The binder covers a largely hydrophobic surface on ADP-ribose 1''-phosphate phosphatase from Diaporthales. This surface runs from an exposed strand near the target's C-terminus, across a patch of aromatic side chains, to a neighboring helix.

Target sequence: MFHSPITSIASIPASPDTATTTFFLHATNCLGVWGTGIAKALKEQFPAAFEADMQSCHRGCLPGKHPSGEKLDNLVGTCHLIPSNAVSNAAPFSIVCLRTSRGYGRQTKGRAGLDRKDDVLGQTRLALQDFRAQLARLGMERQKDFVVWSPRINSGGFHIPWERTEELIEEVFKGWEGTWFVMTPL

The starting design is a 63-residue minibinder: MKKIIRESPDLSPKEIIEIFGETVIENVKESIRRGKPLSLEERAERVIERLREYSEEKKEKKK

The predicted pose of the binder on its target:
């Protein structure tokens, strides 16, 4: 039963308020790799969203090379919002990628590793502020019906205590009307 | 912005994403059946309830 593919919202008569006001948020690297945990599950269920993020990260890169240098500096600390209105196989909600670290794991030749914890925190603040700016352009600041679902961002493979990220979310979205559901223990 | 912490049952990330997606779709279908949007509270409650139901079904099958 639960192994059935999730039907894209495009195959169901639209309810724009539901699809356009629901966001699932996760932290990502800037390398376009959704390799573990929630990110892997999202890639498996919504490959078009993964492809959009991967292409965004690799735009302008040499073939066969990971993003590096100035490209990584421009990507990290940003938010990639992938709307639910994409063509077939789109998620029935918007997927939000907070680019909180340049890479993941141990740095190897040609591939960035996990950033230092203080840098991840600063980059998380910047990415949340970018998300806030994009939501403001979508008219969400006063929208009581918009909702964000997320795991404990950064607390897994990026090793940031959840409380630090939680404080940033509360600070950045102070005074906003929507609701943020945090799914634990994710 | 309100922040609400929900304890998810001990389910894999794959199971959570599948159930979440299925429930968002069912919320759209229910809104159509009723001819009006579901409230935020009902949409969220249906997600959490479905996750709990799946977890209980999984535990019962392990017996």
């Amino acid at each position: 039963m639960f192994h059935s593919p999730i039907t894209s919202i495009a195959s169901i008569p639209a309810s724009p308020d539901t699809a356009t006001t629901t966001f699932f948020l996760h932290a990502t690297n800037c390398l376009g790799v959704w390799g573990t945990g929630i990110a892997k599950a999202l890639k498996e269920q919504f490959p078009a969203a993964f492809e959009a993020d991967m292409q965004s990260c690799h735009r302008g890169c040499l073939p066969g090379k990971h993003p590096s240098g100035e490209k990584l500096d421009n990507l990290v600390g940003t938010c990639h919002l992938i709307p639910s209105n994409a063509v077939s196989n789109a998620a029935p909600f918007s997927i939000v990628c907070l680019r909180t670290s340049r890479g993941y794991g141990r740095q190897t030749k040609g591939r960035a590793g996990l950033d230092r914890k203080d840098d991840v925190l600063g980059q998380t603040r910047l990415a949340l502020q970018d998300f806030r700016a994009q939501l403001a352009r979508l008219g969400m600041e006063r929208q009581k019906d918009f909702v964000v679902w997320s795991p404990r961002i950064n607390s897994g493979g990026f090793h940031i205590p959840w409380e630090r990220t939680e404080e940033l979310i509360e600070e950045v979205f102070k005074g906003w009307e929507g609701t943020w559901f945090v799914m634990t223990p994710l | 912005m309100k922040k609400i912490i929900r304890e998810s049952p001990d389910l894999s990330p794959k199971e959570i994403i599948e159930i979440f997606g299925e429930t968002v779709i069912e919320n759209v279908k229910e809104s159509i059946r009723r001819g009006k949007p579901l409230s935020l509270e009902e949409r969220a409650e249906r997600v959490i309830e479905r996750l709990r139901e799946y977890s209980e079904e999984k535990k019962e099958k392990k017996k």

The binder lays its N-terminal strand alongside the target's strand and rests two helices on the adjacent surface. All structures here are predictions, and every verdict on binding is computed from them, not measured. Each mutant is built from and compared with the working design, the best one so far.

We begin with I4V and R50K. The binder's I4 sits in its strand, touching the target's T179 and F181, while R50 in the second helix has no steady partner. The pair is predicted to be tolerated, and the starting design stays in place. Valine keeps the same contacts and the backbone hydrogen bonds to the target's W180 and V182, as expected of another β-branched residue suited to strands. K50 makes no lasting contact either.

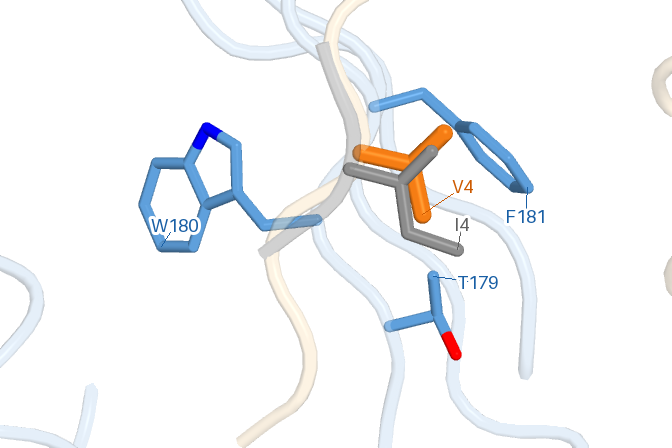
I4V beside the target's T179, W180 and F181, with the old side chain in gray, the new one in orange and target residues in blue. The close-ups each come from a single predicted structure, whose polar contacts are dashed; the discussion ignores those that don't recur across predictions.

The next mutant combines M1P with I17Y. The binder's M1 nestles among target residues including F146, F173 and W180, and I17, in the first helix, fills a pocket lined by the target's F24, I38, A41, L42 and Q45. The result is predicted to be severely damaging. The binder adopts a different pose, with P1 only grazing the target's L186 and Y17 lying against T36 and G37. Both hydrophobic anchors are displaced, and either substitution could be responsible.

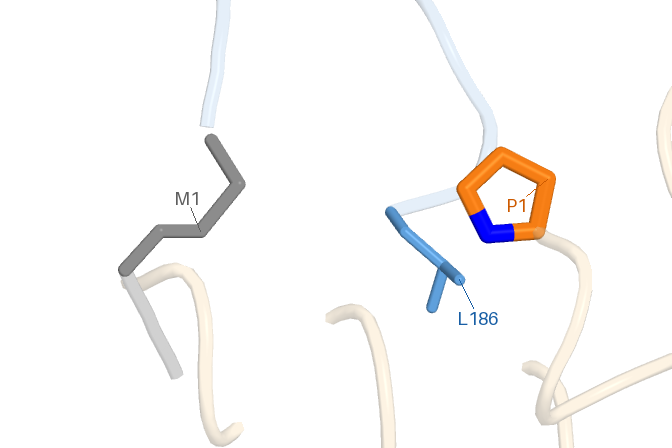
M1P and the target's L186, with the old binder laid onto the new pose.

I16Y and F20V alter one face of the first helix, where I16 meets the target's M183 and L186, and F20 meets F24, F93 and W149. Together they are computed to be strongly unfavorable. The complex can no longer be modelled with confidence. Valine may leave a gap in the aromatic patch, or tyrosine may crowd its neighbors.

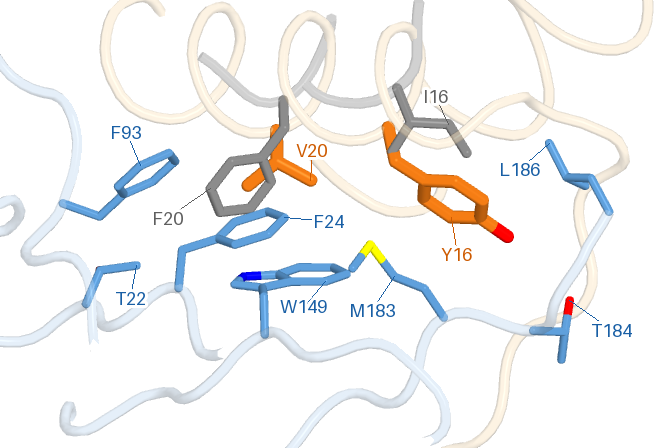
F20V and I16Y, with target residues including F24, F93, W149, M183 and L186.

P13D changes the start of that helix, where proline rests against the target's G37 and I38. This substitution is predicted to be deleterious. Aspartate keeps both contacts and even adds a hydrogen bond to the backbone of I38. That bond may not repay the cost of shielding a charge from water and giving up proline's rigidity.

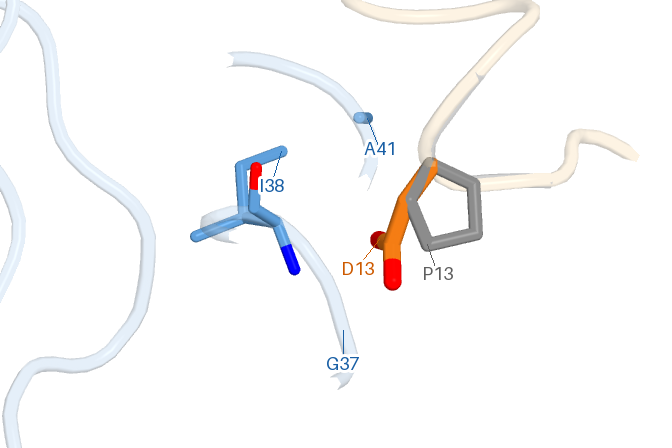
P13D by the target's G37, I38 and A41.

Farther along the helix come E18N and I25K. E18 hydrogen-bonds to the target's Q45, and I25 touches its P92. The prediction is neutral, so neither is kept. N18 hardly reaches Q45, K25 still leans on P92, and the binder's R43 picks up the target's T18 and T21. Lysine's long hydrocarbon stem can probably stand in for isoleucine here.

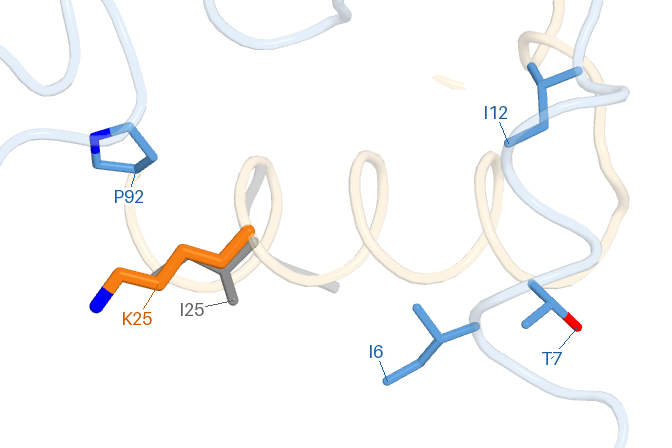
I25K with the target's I6, T7, I12 and P92.

I17L, on its own, swaps the isoleucine in the pocket between the target's F24 and its helix for an isomer. It is predicted to be highly damaging. Leucine retains the target's I38, A41 and L42 but loses F24 and Q45. Since the two side chains are equal in size and similarly hydrophobic, the pocket appears to care where the chain branches.

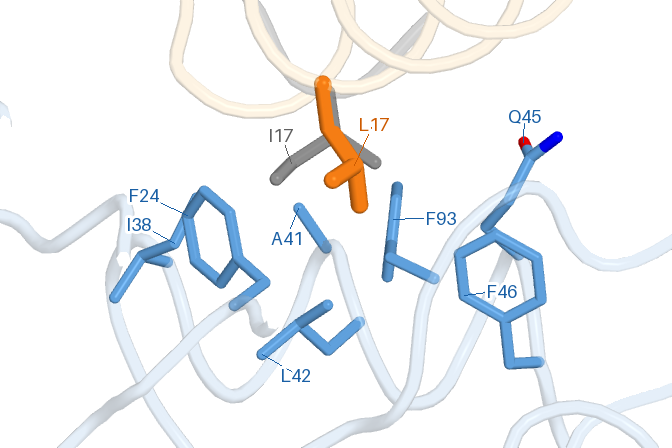
I17L amid target residues including F24, I38, A41, L42 and Q45.

In the second helix, R43N replaces an arginine that hydrogen-bonds to the backbone of the target's D145. The change is computed to be unfavorable. Asparagine just brushes the target's T18 and is probably too short to make the old bond. A new contact between the binder's L40 and D145 does not make up the difference.

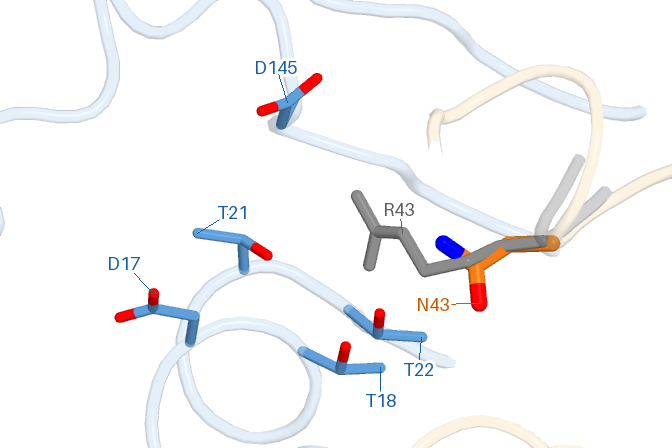
R43N near the target's D17, T18, T21, T22 and D145.

One turn along, V47Y enlarges a side chain that rests on the target's W149. Its effect is predicted to be deleterious. Tyrosine keeps W149 and also reaches M183, so the contacts alone do not explain the loss. The ring may simply fit less comfortably than compact valine.

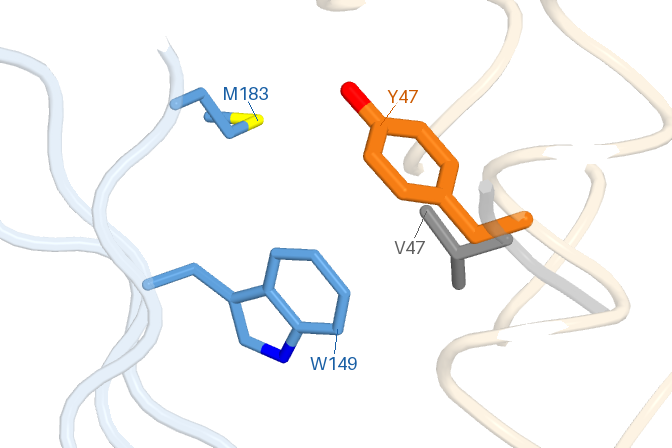
V47Y next to the target's W149 and M183.

P9L falls in the loop after the binder's strand, where proline has no stable contact with the target. It is predicted to be highly advantageous, and this mutant becomes the working design. L9 settles against the target's M183 and forms backbone hydrogen bonds with T184 and L186. Unlike proline, leucine has a backbone NH to donate, which probably lets the strand pairing extend. The pose shifts too, and the binder's K3 takes over from K2 in bonding to the target's W180, suggesting that the strand slides by one residue.

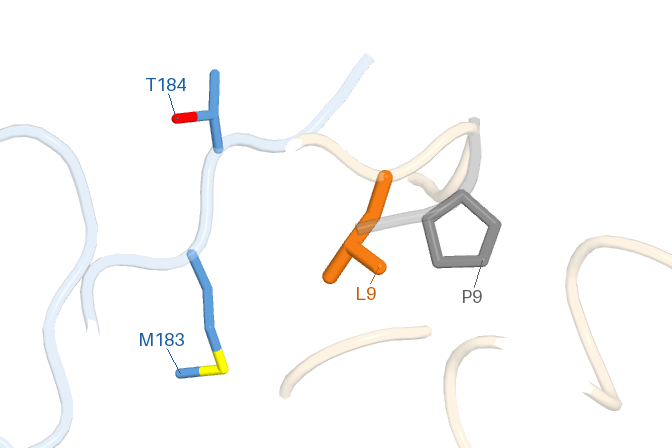
P9L alongside the target's M183 and T184.

With L9 in place, E22K and L51R each put a positive charge on a helix. E22 touches the target's H3, and L51 lightly contacts its M183. The combination is computed to be very unfavorable. No reliable binding pose emerges. An arginine may be unwelcome beside the hydrophobic M183, but the charge reversal at position 22 could equally be the cause.

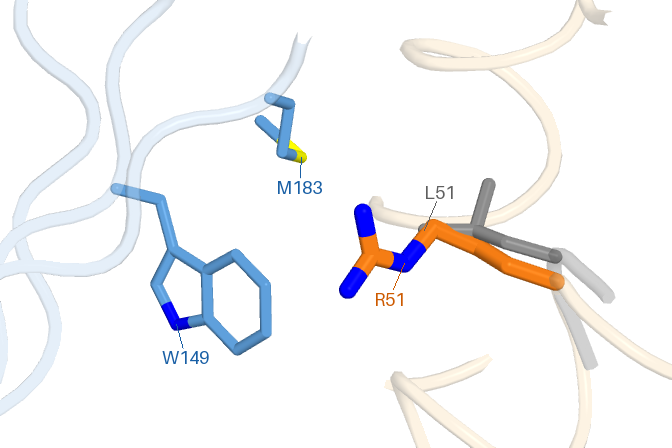
L51R with the target's W149 and M183.

E15D shortens a glutamate in the first helix that lies against the target's F2. This is predicted to be neutral and is not carried forward. Aspartate has no consistent target contact, and the binder's P37 loses touch with the target's D17. Both contacts seem to be peripheral.

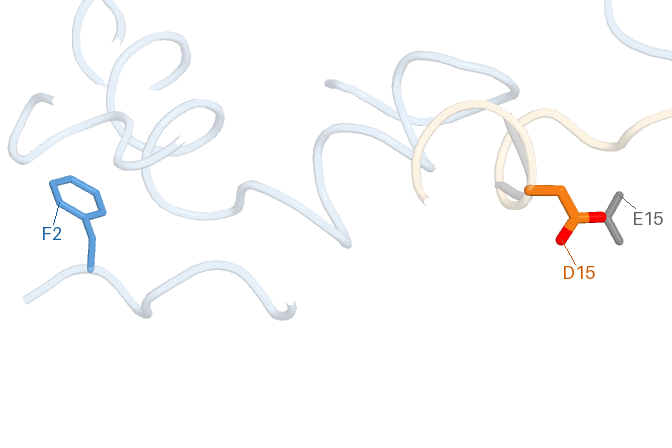
E15D near the target's F2.

The following mutant pairs I17F with L40I. I17 occupies its pocket by the target's F24, while L40, in the second helix, touches D145 and V147 and makes a backbone hydrogen bond with D145. The pair is predicted to be strongly deleterious. F17 reaches the target's F46 but gives up I38, and I40 keeps its neighbors without the hydrogen bond. The binder's L11 and R43 also lose bonds to the target. A poor fit at either site might unseat the rest of the interface.

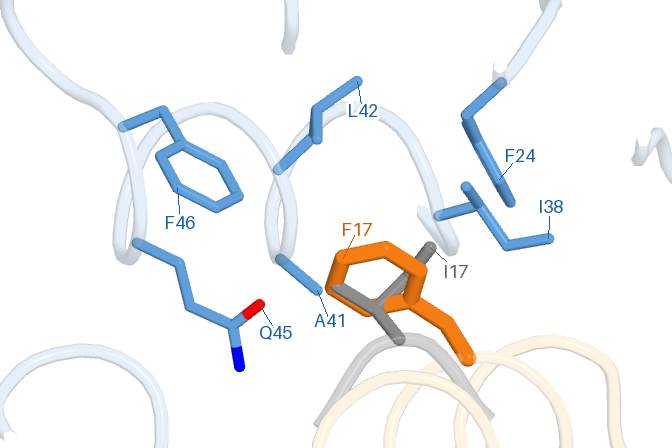
I17F among the target's F24, I38, A41, L42, Q45 and F46.

V24T and A44R put polar side chains on both helices. V24 contacts the target's P92 and F93, and A44 sits against its W149 and F181. For this mutant, the computed effect is sharply unfavorable. T24 loses P92, R44 loses W149, and the binder's L40 drops its bond to D145. A long, charged arginine seems ill suited to an alanine's space between two rings, though threonine may contribute.

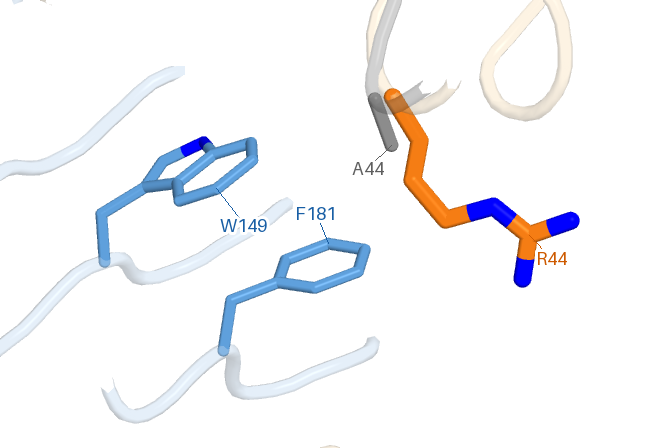
A44R by the target's W149 and F181.

Back at the N-terminus are M1L and R6H. M1 lies among the target's F146, F173, G178, T179 and W180, and R6 now forms a salt bridge with E166. The substitutions are predicted to be tolerated, leaving the working design unchanged. L1 holds on to F173, G178 and W180, while H6 hydrogen-bonds to E166 and touches V182. Each apparently preserves enough of the original chemistry.

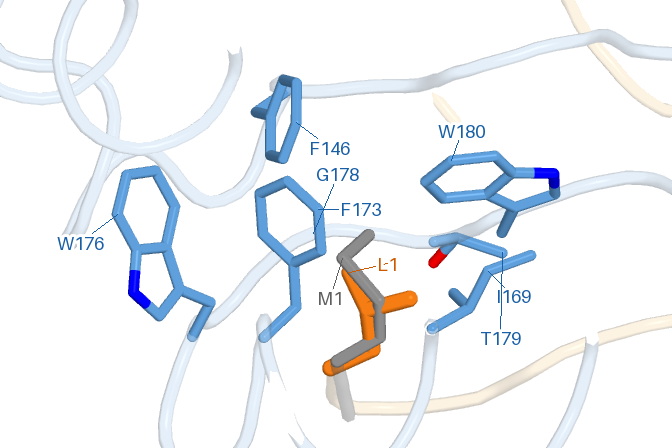
M1L with target residues including F146, F173, W176 and W180.

S12I and L51F alter two residues with only glancing contacts, S12 with the target's P185 and L51 with its M183. This mutant is predicted to be beneficial and takes over as the working design. F51 now rests firmly on M183, whereas I12 only skims L186. Elsewhere, the binder's I17 gains the target's F46, P37 gains P16 and L40 gains T179, while a few other contacts fade. An aromatic ring against methionine is a plausible source of the gain, but neither substitution is tested alone.

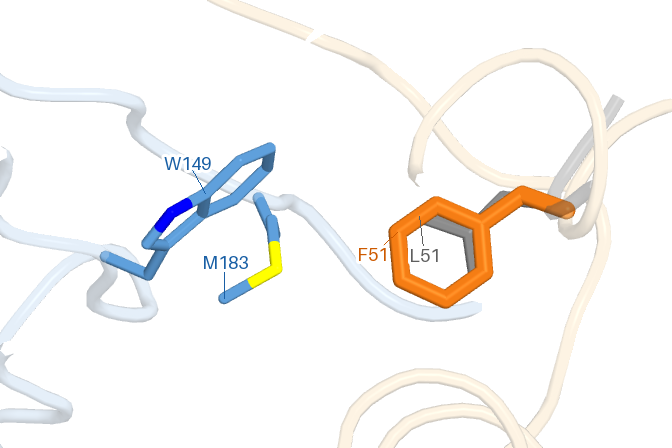
L51F beside the target's W149 and M183.

On this background, M1L is combined with I17L. M1 still sits by the target's F173 and W180, and I17's pocket now includes F46. The outcome is predicted to be very damaging. L1 loses the target's F146 and T179, and L17 loses Q45 and F46. Given their earlier showings, I17L is the likelier cause.

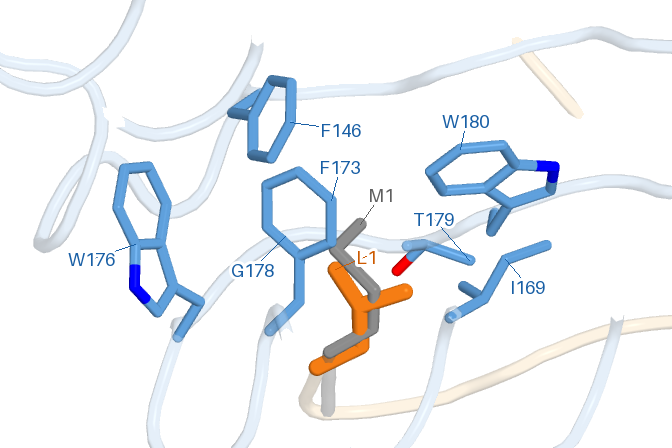
M1L amid target residues including F146, F173, T179 and W180.

Another mutant joins S8D to I17L. The binder's S8, at the end of its strand, makes faint contact with the target's T184, and I17 fills its usual pocket. Together they are computed to be unfavorable. D8 forms a salt bridge with the target's R152 and a hydrogen bond with T184, but L17 again misses Q45 and F46. The loss is milder than in the other I17L mutants, so aspartate may partly compensate.

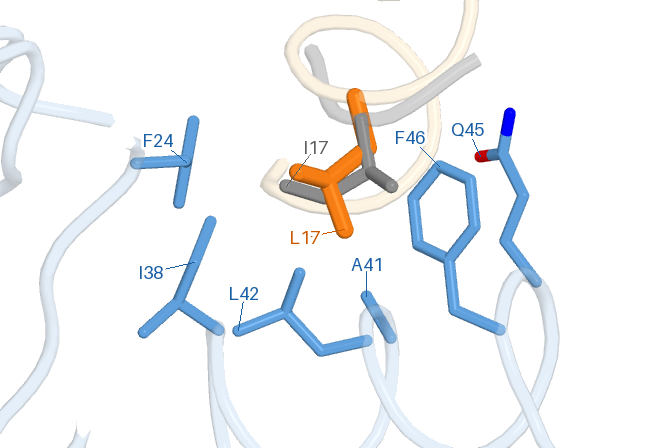
I17L within the target's F24, I38, A41, L42, Q45 and F46.

M1W and L40Y introduce aromatic rings at two sites. M1 touches the target's F146, F173 and W180, among others, and L40 contacts D145, V147 and T179. The combination is predicted to be severely deleterious. W1 loses all three of those aromatic partners, and Y40 loses V147 and the backbone bond with D145. Either ring may be too bulky for its site.

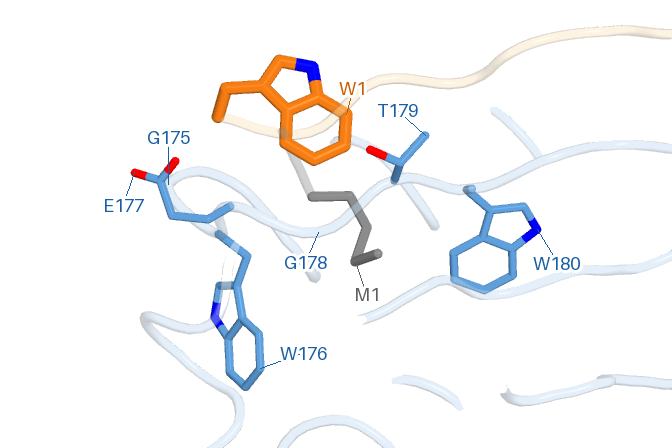
M1W with the target's G175 through W180, the old binder laid onto the new pose.

The best design overall carries P9L, S12I and L51F, and is predicted to bind far better than the starting design, with a confidently modelled interface: MKKIIRESLDLIPKEIIEIFGETVIENVKESIRRGKPLSLEERAERVIERFREYSEEKKEKKK

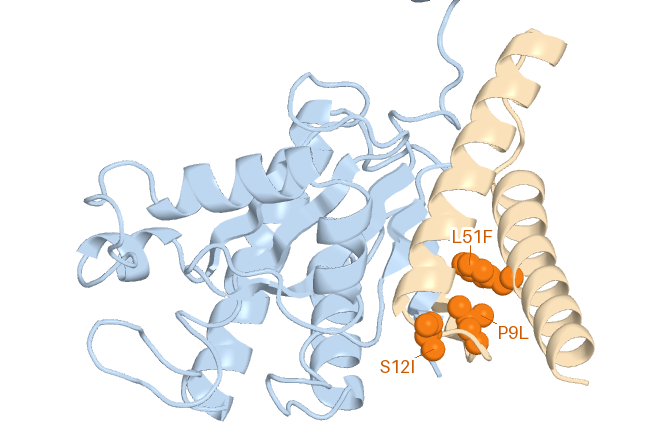
The final complex, with the target in pale blue, the binder in pale orange and the side chains that differ from the start as orange spheres.

For this target, the predictions favor a binder strand that pairs with the target's backbone from W180 through L186. Leucine at binder position 9 serves much better than proline, extending that pairing and covering the target's M183. Position 1 accepts methionine or leucine against the target's F173 and W180, and position 6 accepts arginine or histidine near E166.

On the helices, the predictions favor isoleucine at binder position 17, where every mutant with leucine, phenylalanine or tyrosine fares worse. They also favor keeping P13 against the target's I38, a long hydrogen-bond donor such as R43 near D145, and compact V47 on W149. The case for retaining the binder's I16, F20, V24, L40 and small A44, and for adding I12 and F51, rests on paired substitutions and is less certain. Binder positions 15, 18, 25 and 50 appear more forgiving. What the predictions discourage is extra bulk or charge in the hydrophobic center of the interface, even when it brings a new contact.